# Reading side-chain substitutions in an antibody against ribosome-binding factor A

A phenylalanine in a loop, just ahead of a β-strand, is the lone aromatic residue at this site on ribosome-binding factor A from Gammaproteobacteria. The binder was an antibody Fv, with VH and VL each numbered sequentially. All structures and changes in binding were computed, not measured.

Target: MPREFLRFQRVSRQLQRELAEIIQRDLRDPDVGFVTVSDVEVTKDLAVAKVFVSVLTTQEAEDKQSSVAALNRASNYIHGIVSKRMRMRMVPELRFFLDESIEQGIKMDALLKATNPDNEK

Starting design: VH: QITLKESGPTLVKPTQTLTLTCTFSGFSLSTARVAVSWIRQPPGKALEWLALIMWNGKILNNPSLKSRLTVTKDTSKNQVVLTMTNMDPVDTATYYCARIAYGFAFDYWGQGTLVTVSS VL: DIQMTQSPSSLSTSVGDRVTITCRASQGNIKLLAWYQQKPGKAPKLLIYEASTLQSGVASRFSGSGSGTDFTFTISSLQPEDVATYFCQQYFLVPLTFGQGTKLEIK

Here is the predicted structure of the unmutated complex.
């Protein structure tokens, strides 16, 4: 439905903008690390917003997951700030996830190499 | 107005340690989620990222140079200091400090300082 | 490490022409990519971040597109002041890495 699709897009884009500013200005917890919001997906009923983040680090997945855990621990605090800024009656519950786009690509490349014609030579 | 400026020696002998200071204004490493980074550019060559130090004191290094680099900050003076040990003529380059903010792009750069390593 | 390869390495064209420079990453699904302009003897200047977002104060003739491994930088109508070297840079994974640059000249 065009109307419903446009509403999801507006809320997702507005959330992404607001979250970017909150992360930049209002979060001081060092466990959050240096993160960027990659994408926001809002459920149809506007109950949940899935927030995907990228973490700048040389370190292993533990440090990235520690950043995501810190964001989720702060989710109610962040939700309060978003609610004020967006002036919506019902702001979606925020759930933060690690953006795994590059990891998924690496996994797929490894699978393709494992099935590569080298075994057929 | 956000500015950064590199200072330190312009001539260093092989095996010596280089110390460069980045002095900045218009922002603070204590009040925003930013980092200050060191980048170098050998004459006529590509930029090479060296290291950064974040607002919370966390440091990320280029793994190829990690053993030679130390980065520290003095938030009260708005300074970041790079120390690079065992300098060699291949380390001759223009050294820049730059700010990185949300989105991780280098949005403000110093003018750069040429460091020549020769006998 | 993610290697960034630019094409072409140099380009000579006329004022008013459309300029296109490409940047390719050695690994996929990069979302955080920047374009810089560097004039002789000067520090780089950020033009575009997040592949396609124009930095504040940058002329609208500059644009960027792409995602994953293939990125394009465009000057819609070349001006005399655009003579410079242009670099892409990925900032998705450490170490942060730069393309080798494209030197742009005017005939």
């Amino acid at each position: 439905m065009p109307r419903e699709f446009l509403r999801f897009q507006r809320v997702s884009r507005q959330l992404q903008r607001e979250l970017a500013e909150i992360i930049q200005r209002d979060l001081r917890d060092p466990d959050v690390g240096f993160v960027t919001v990659s994408d926001v997906e809002v459920t149809k009923d506007l109950a949940v917003a899935k927030v995907f983040v990228s973490v700048l680090t040389t370190q292993e997945a533990e440090d990235k997951q520690s950043s995501v855990a810190a964001l989720n621990r702060a989710s109610n605090y962040i939700h309060g700030i978003v609610s004020k800024r967006m002036r919506m009656r019902m702001v979606p519950e925020l759930r933060f996830f690690l953006d795994e786009s590059i990891e998924q690509g690496i996994k797929m490349d490894a699978l393709l190499k494992a099935t590569n014609p080298d075994n057929e030579k | 107005q956000i500015t950064l400026k590199e200072s330190g020696p312009t001539l260093v002998k092989p095996t010596q340690t280089l110390t460069l200071t980045c002095t900045f204004s218009g922002f603070s490493l204590s009040t925003a989620r930013v980092a200050v980074s060191w980048i170098r550019q050998p004459p006529g060559k590509a930029l090479e990222w060296l290291a950064l130090i974040m607002w919370n004191g966390k440091i990320l290094n280029n793994p190829s140079l990690k053993s030679r680099l130390t980065v520290t900050k003095d938030t009260s003076k708005n300074q970041v200091v790079l120390t690079m040990t065992n300098m060699d003529p291949v380390d001759t380059a223009t050294y820049y400090c730059a700010r990185i903010a949300y989105g991780f792009a280098f949005d403000y750069w110093g003018q750069g300082t040429l460091v020549t390593v020769s006998s | 490490d993610i290697q960034m390869t630019q094409s072409p390495s140099s380009l000579s064209t006329s004022v008013g022409d459309r300029v296109t420079i490409t940047c390719r990453a050695s690994q996929g699904n990069i979302k955080l990519l920047a374009w810089y302009q560097q004039k002789p003897g000067k520090a780089p200047k950020l033009l575009i971040y997040e592949a396609s977002t124009l930095q504040s104060g940058v002329a609208s003739r500059f644009s960027g597109s792409g995602s994953g491994t293939d990125f394009t930088f465009t000057i819609s109508s070349l001006q005399p002041e655009d003579v410079a070297t242009y670099f892409c840079q990925q900032y998705f994974l450490v170490p942060l890495t730069f393309g080798q640059g494209t030197k742009l000249e005017i005939k």

## 1. VL N29S and F92N

In CDR-L1, VL N29 rested on target S101 and hydrogen-bonded to its backbone, while F92 in CDR-L3 lay against target I102. After both substitutions, the binder was predicted to bind tighter, and they were kept.

The smaller side chains retained those neighbors, the hydrogen bond disappeared, and VL Q27 reached target I106. The loops may have settled better against this helix, though neither substitution was tested alone.

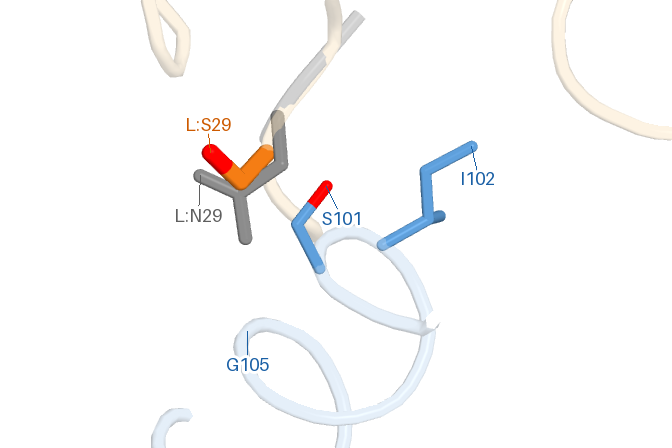
VL N29S near target S101, I102 and G105, with the old side chain gray, the new one orange and target residues blue. These views use one predicted model apiece and draw its polar contacts as dashes; the text counts only contacts that most of the models share.

## 2. VH R33G and L60V, VL S29N and L93I

In CDR-H1, VH R33 hydrogen-bonded to the target backbone at I23 and G33. VH L60 covered target L56, T57 and T58, VL S29 met target S101, and VL L93 met target Q59 and I102. Against the best design so far, the computed outcome was negative for binding.

Glycine kept only a backbone bond to target Q24, and VH V60 reached only target T57. Losing arginine's hydrogen bond donors was a plausible cost.

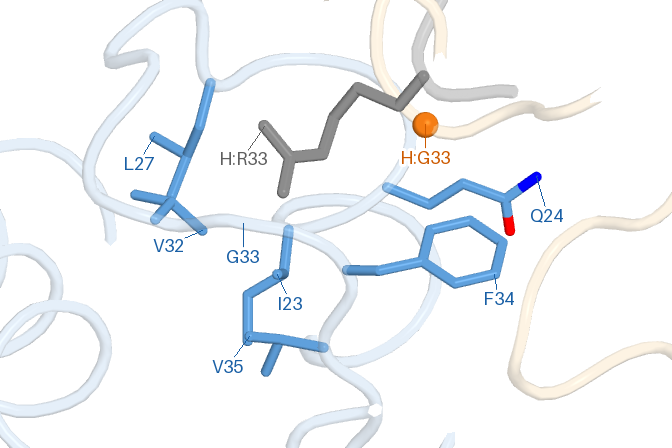
VH R33G near target I23, Q24, V32 and G33.

## 3. VH V34A and Y102R, VL G28L and N92H

In CDR-H3, VH Y102 leaned on target A20 and Q24. VL N92 met target I102, while VH V34 and VL G28 only grazed the target. In the model, the variant was probably a worse binder.

VH R102 formed a salt bridge with target E21 but left A20. A charge pair must repay the cost of shedding water, and this one evidently could not offset the combined changes.

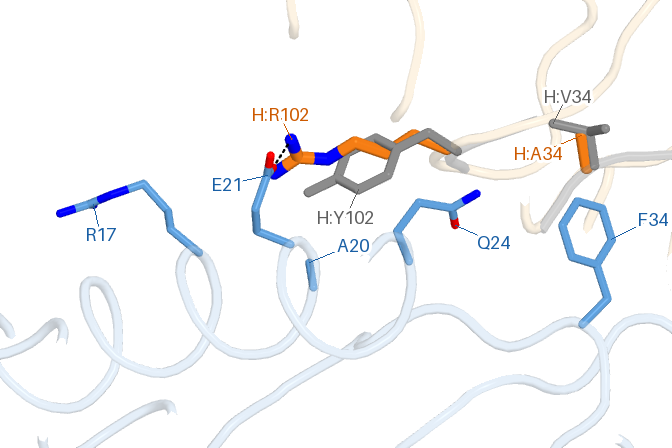
VH Y102R and V34A near target A20, E21, Q24 and F34.

## 4. VH Y102L and G103P, VL S29I and V94P

VH Y102 touched target A20 and Q24, and VH G103 skimmed target T36. VL S29 met target S101, and the VL V94 backbone hydrogen-bonded to target Q59. Once these substitutions were introduced, predicted binding became weaker.

VH L102 reached target F34 and T36, but the Q59 bond vanished, as did a salt bridge from VL K31 to target D99. Proline restricts the backbone and lacks an amide hydrogen, which may have contributed.

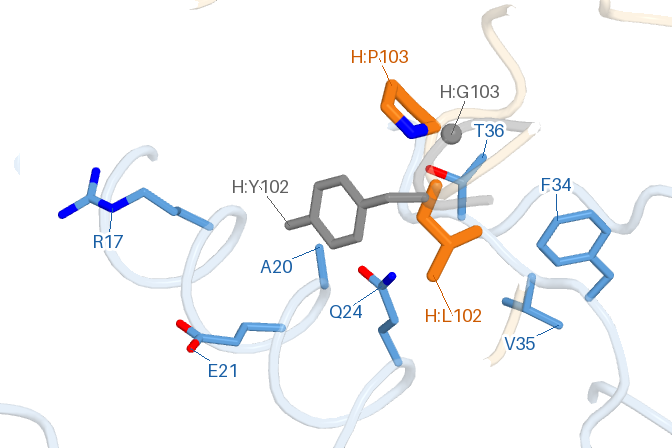
VH Y102L and G103P near target A20, Q24, F34 and T36.

## 5. VH F104V

VH F104, in CDR-H3, spread across target F34, V35, T36, S54 and L56. After the substitution, the binder was expected to bind tighter, and valine was carried forward.

Valine made no lasting contact itself. Instead, VH Y102 left target Q24 for F34, V35 and T36. Removing one ring apparently made room for another, so a residue with many contacts can still be worth shrinking.

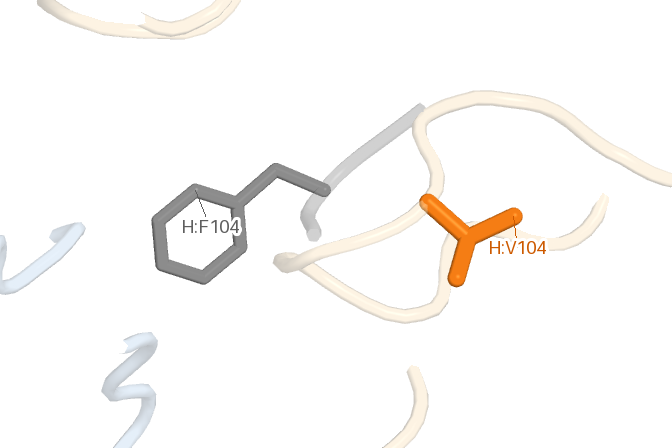
VH F104V, with the old binder laid onto the new pose.

## 6. VH R33W

VH R33 hydrogen-bonded to the target backbone at I23, L27, D29 and G33. Compared with the best design so far, the computed effect on binding was negative.

Of those bonds, tryptophan kept only the one to I23, and VH W55 lost target G33 and F34. A rigid ring with one donor probably could not replace a flexible arginine reaching several carbonyls.

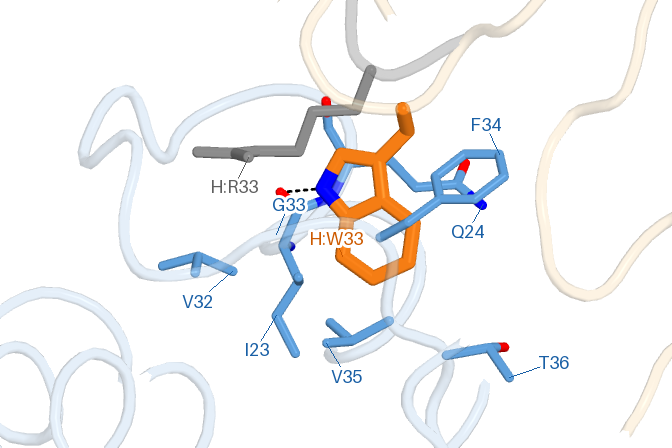
VH R33W near target I23, Q24, G33 and F34.

## 7. VL S29L

VL S29 sat against target S101. Leucine there was predicted to make a worse binder.

It only brushed target I102, and VL K31 lost its salt bridge to target D99. A bulky nonpolar group seemed ill suited to this polar spot, consistent with isoleucine in trial 4.

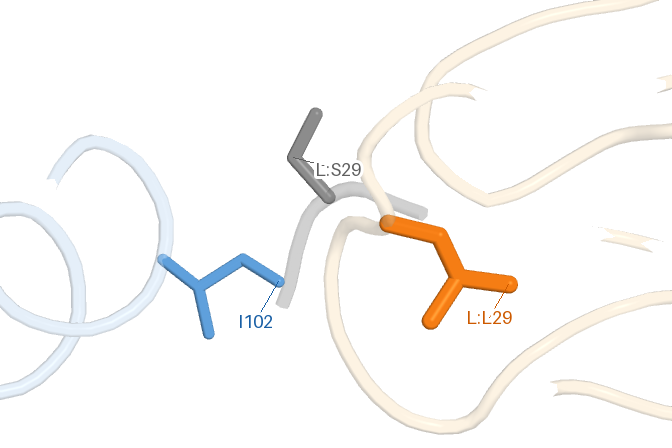
VL S29L near target I102, with the old binder laid onto the new pose.

## 8. VH A101S

VH A101, in CDR-H3, lay at the fringe of target Q24 and F34. With serine introduced, predicted binding became neither tighter nor weaker, and alanine stayed.

The contacts remained marginal, suggesting that the added hydroxyl found no partner.

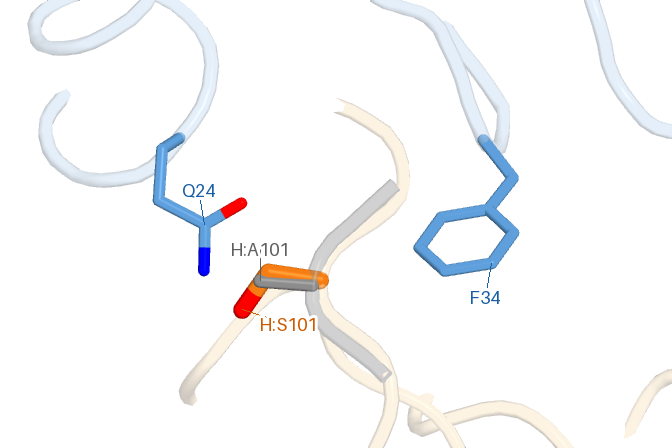
VH A101S near target Q24 and F34.

## 9. VL S29N and Y91S

VL S29 touched target S101, and VL Y91 in CDR-L3 grazed target L56. After these substitutions, the binder was predicted to bind more loosely.

Both positions kept similar contacts, yet VH Y102 lost target F34 and V35. The VL tyrosine may have supported CDR-H3, although its effect was not isolated.

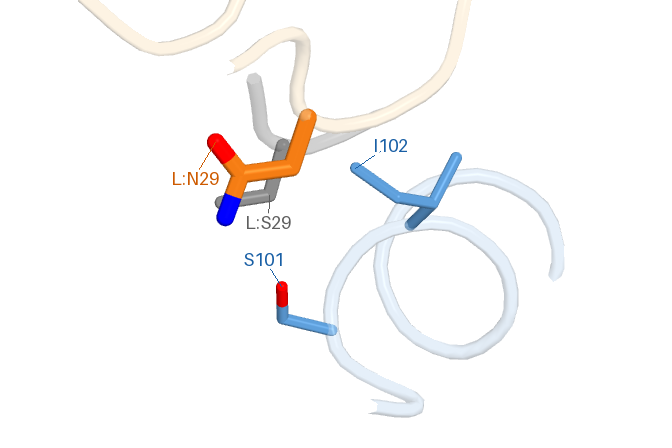
VL S29N near target S101 and I102.

## 10. VH K58P and I100L, VL G28L and S29N

VH K58 in CDR-H2 formed a salt bridge with target D63, and VH I100 touched target F34. VL G28 skimmed the target helix around G105, and VL S29 met target S101. The computed outcome was positive for binding, making this the best design so far.

The salt bridge went, while VH L100 retained target F34. VL L28 settled on target G105, VL N29 hydrogen-bonded to the target S101 backbone, and VL T53 bonded to target R13. Glycine leaves space on a helix that leucine could fill, but both VL substitutions had also appeared in poorer variants, so context probably mattered.

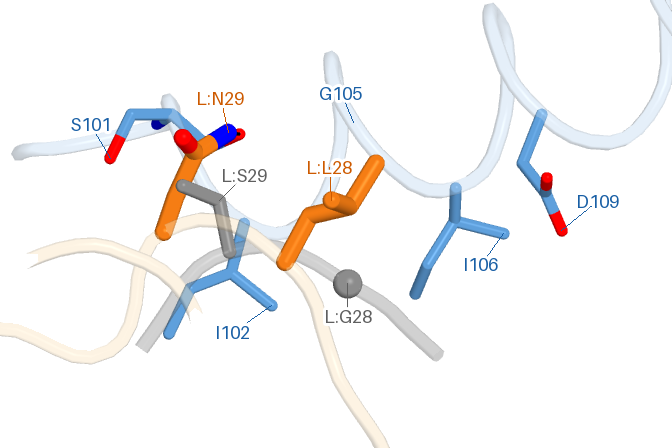
VL S29N and G28L near target S101, I102 and G105.

## 11. VH M54D, P58K and V104F, VL L93E

VH M54 lay on target F34 and L56, and VL L93 on target I102. VH P58 and V104 made little or no contact. This variant was predicted to be a far worse binder.

The pose shifted. VH F104 regained its patch, but VH D54 lost target L56, and VH R33 lost hydrogen bonds and approached the like-charged target R28. Placing carboxylates against hydrophobic surfaces was a likely penalty.

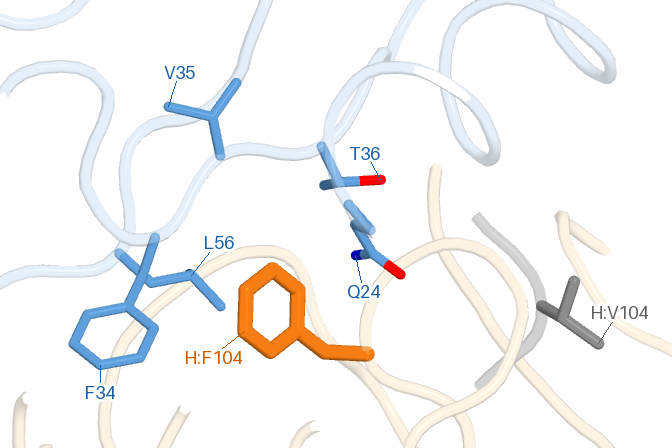
VH V104F near target F34, V35, T36 and L56, with the old binder laid onto the new pose.

## 12. VH V34E, I59L and Y102F, VL S52L

VH Y102 hydrogen-bonded to target S54, and VL S52 in CDR-L2 to target R13. VH V34 and I59 were peripheral. Once substituted, the design became a weaker binder in the prediction.

VH F102 preserved the ring's packing, but both hydrogen bonds disappeared. Their loss may have outweighed a new one from VH E34 to target Q24.

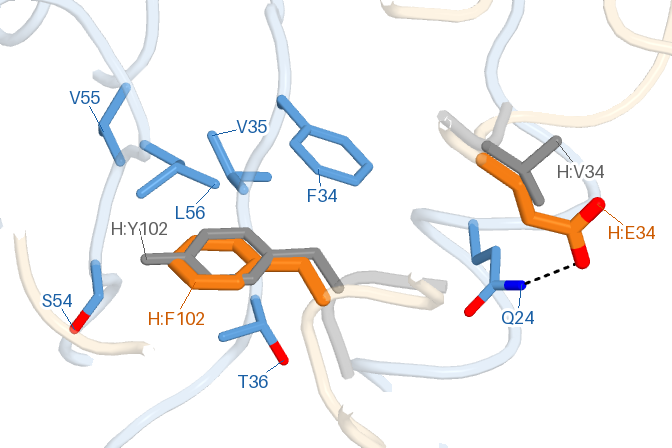
VH Y102F and V34E near target Q24, F34 and S54.

## 13. VH R33N and Y102S

VH R33 held the target backbone at I23, V32 and G33, while VH Y102 covered target F34 to T36 and S54 to L56. After both substitutions, the binder was expected to bind far more loosely.

VH N33 bonded to target I23 and Q24, and VH S102 to target V35, but most of the packing was gone. Short polar side chains apparently lacked the necessary reach and surface.

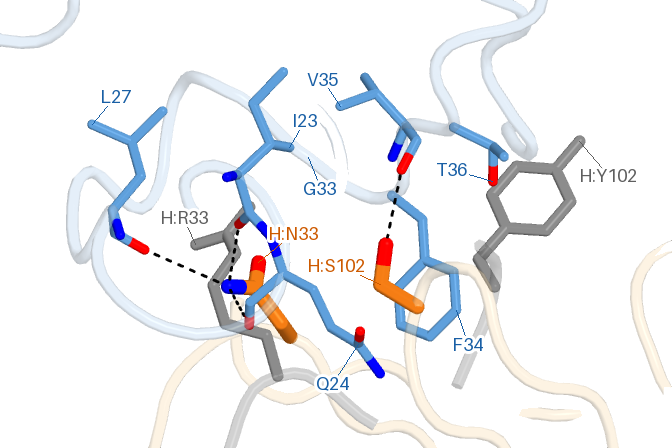
VH Y102S and R33N near target I23, Q24, F34 and V35.

## 14. VH L60V and A101V

VH L60, in CDR-H2, spanned target L56 to T58, and VH A101 grazed target Q24. Relative to the best design so far, the computed result was negative for binding.

VH V60 retained only target T58, while VH V101 gained nothing. As in trial 2, valine seemed too short to span that stretch.

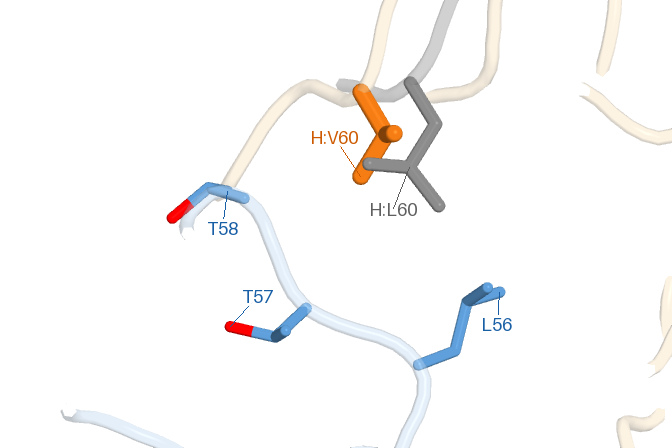
VH L60V near target L56, T57 and T58.

## What the predictions favored

The best design came from trial 10 and differed from the start by VH K58P, I100L and F104V and VL G28L and F92N. It was predicted to bind far better than the start, with moderate confidence in the modelled interface.

Final design: VH: QITLKESGPTLVKPTQTLTLTCTFSGFSLSTARVAVSWIRQPPGKALEWLALIMWNGPILNNPSLKSRLTVTKDTSKNQVVLTMTNMDPVDTATYYCARLAYGVAFDYWGQGTLVTVSS VL: DIQMTQSPSSLSTSVGDRVTITCRASQLNIKLLAWYQQKPGKAPKLLIYEASTLQSGVASRFSGSGSGTDFTFTISSLQPEDVATYFCQQYNLVPLTFGQGTKLEIK

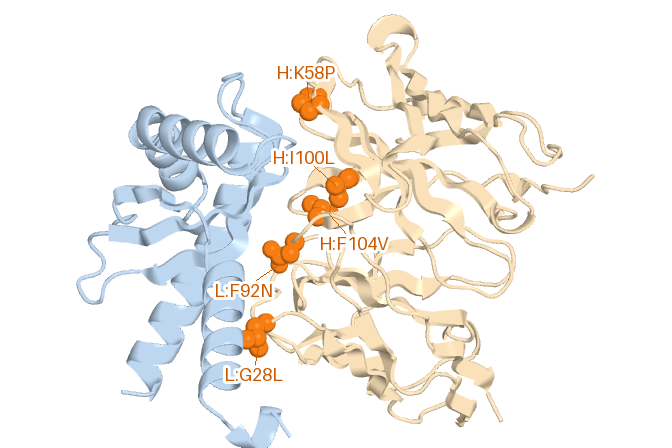
The final complex, with the target pale blue, the binder pale orange and side chains that differ from the start as orange spheres.

The predictions favored arginine at VH 33 to donate hydrogen bonds to the target backbone, and tyrosine at VH 102 across the strands, with valine at VH 104 leaving it room. Nonpolar VH M54, L60 and L100 covered the patch around target F34 and L56. Polar VL K31, S52 and T53 paired with the target's charges at D39, D99 and R13.

They disfavored tryptophan at VH 33 and leucine at VL 29. Less directly, combined substitutions argued against shortening VH 33, 60 or 102, removing hydrogen-bonded hydroxyls, and putting acids against target F34, L56 or I102.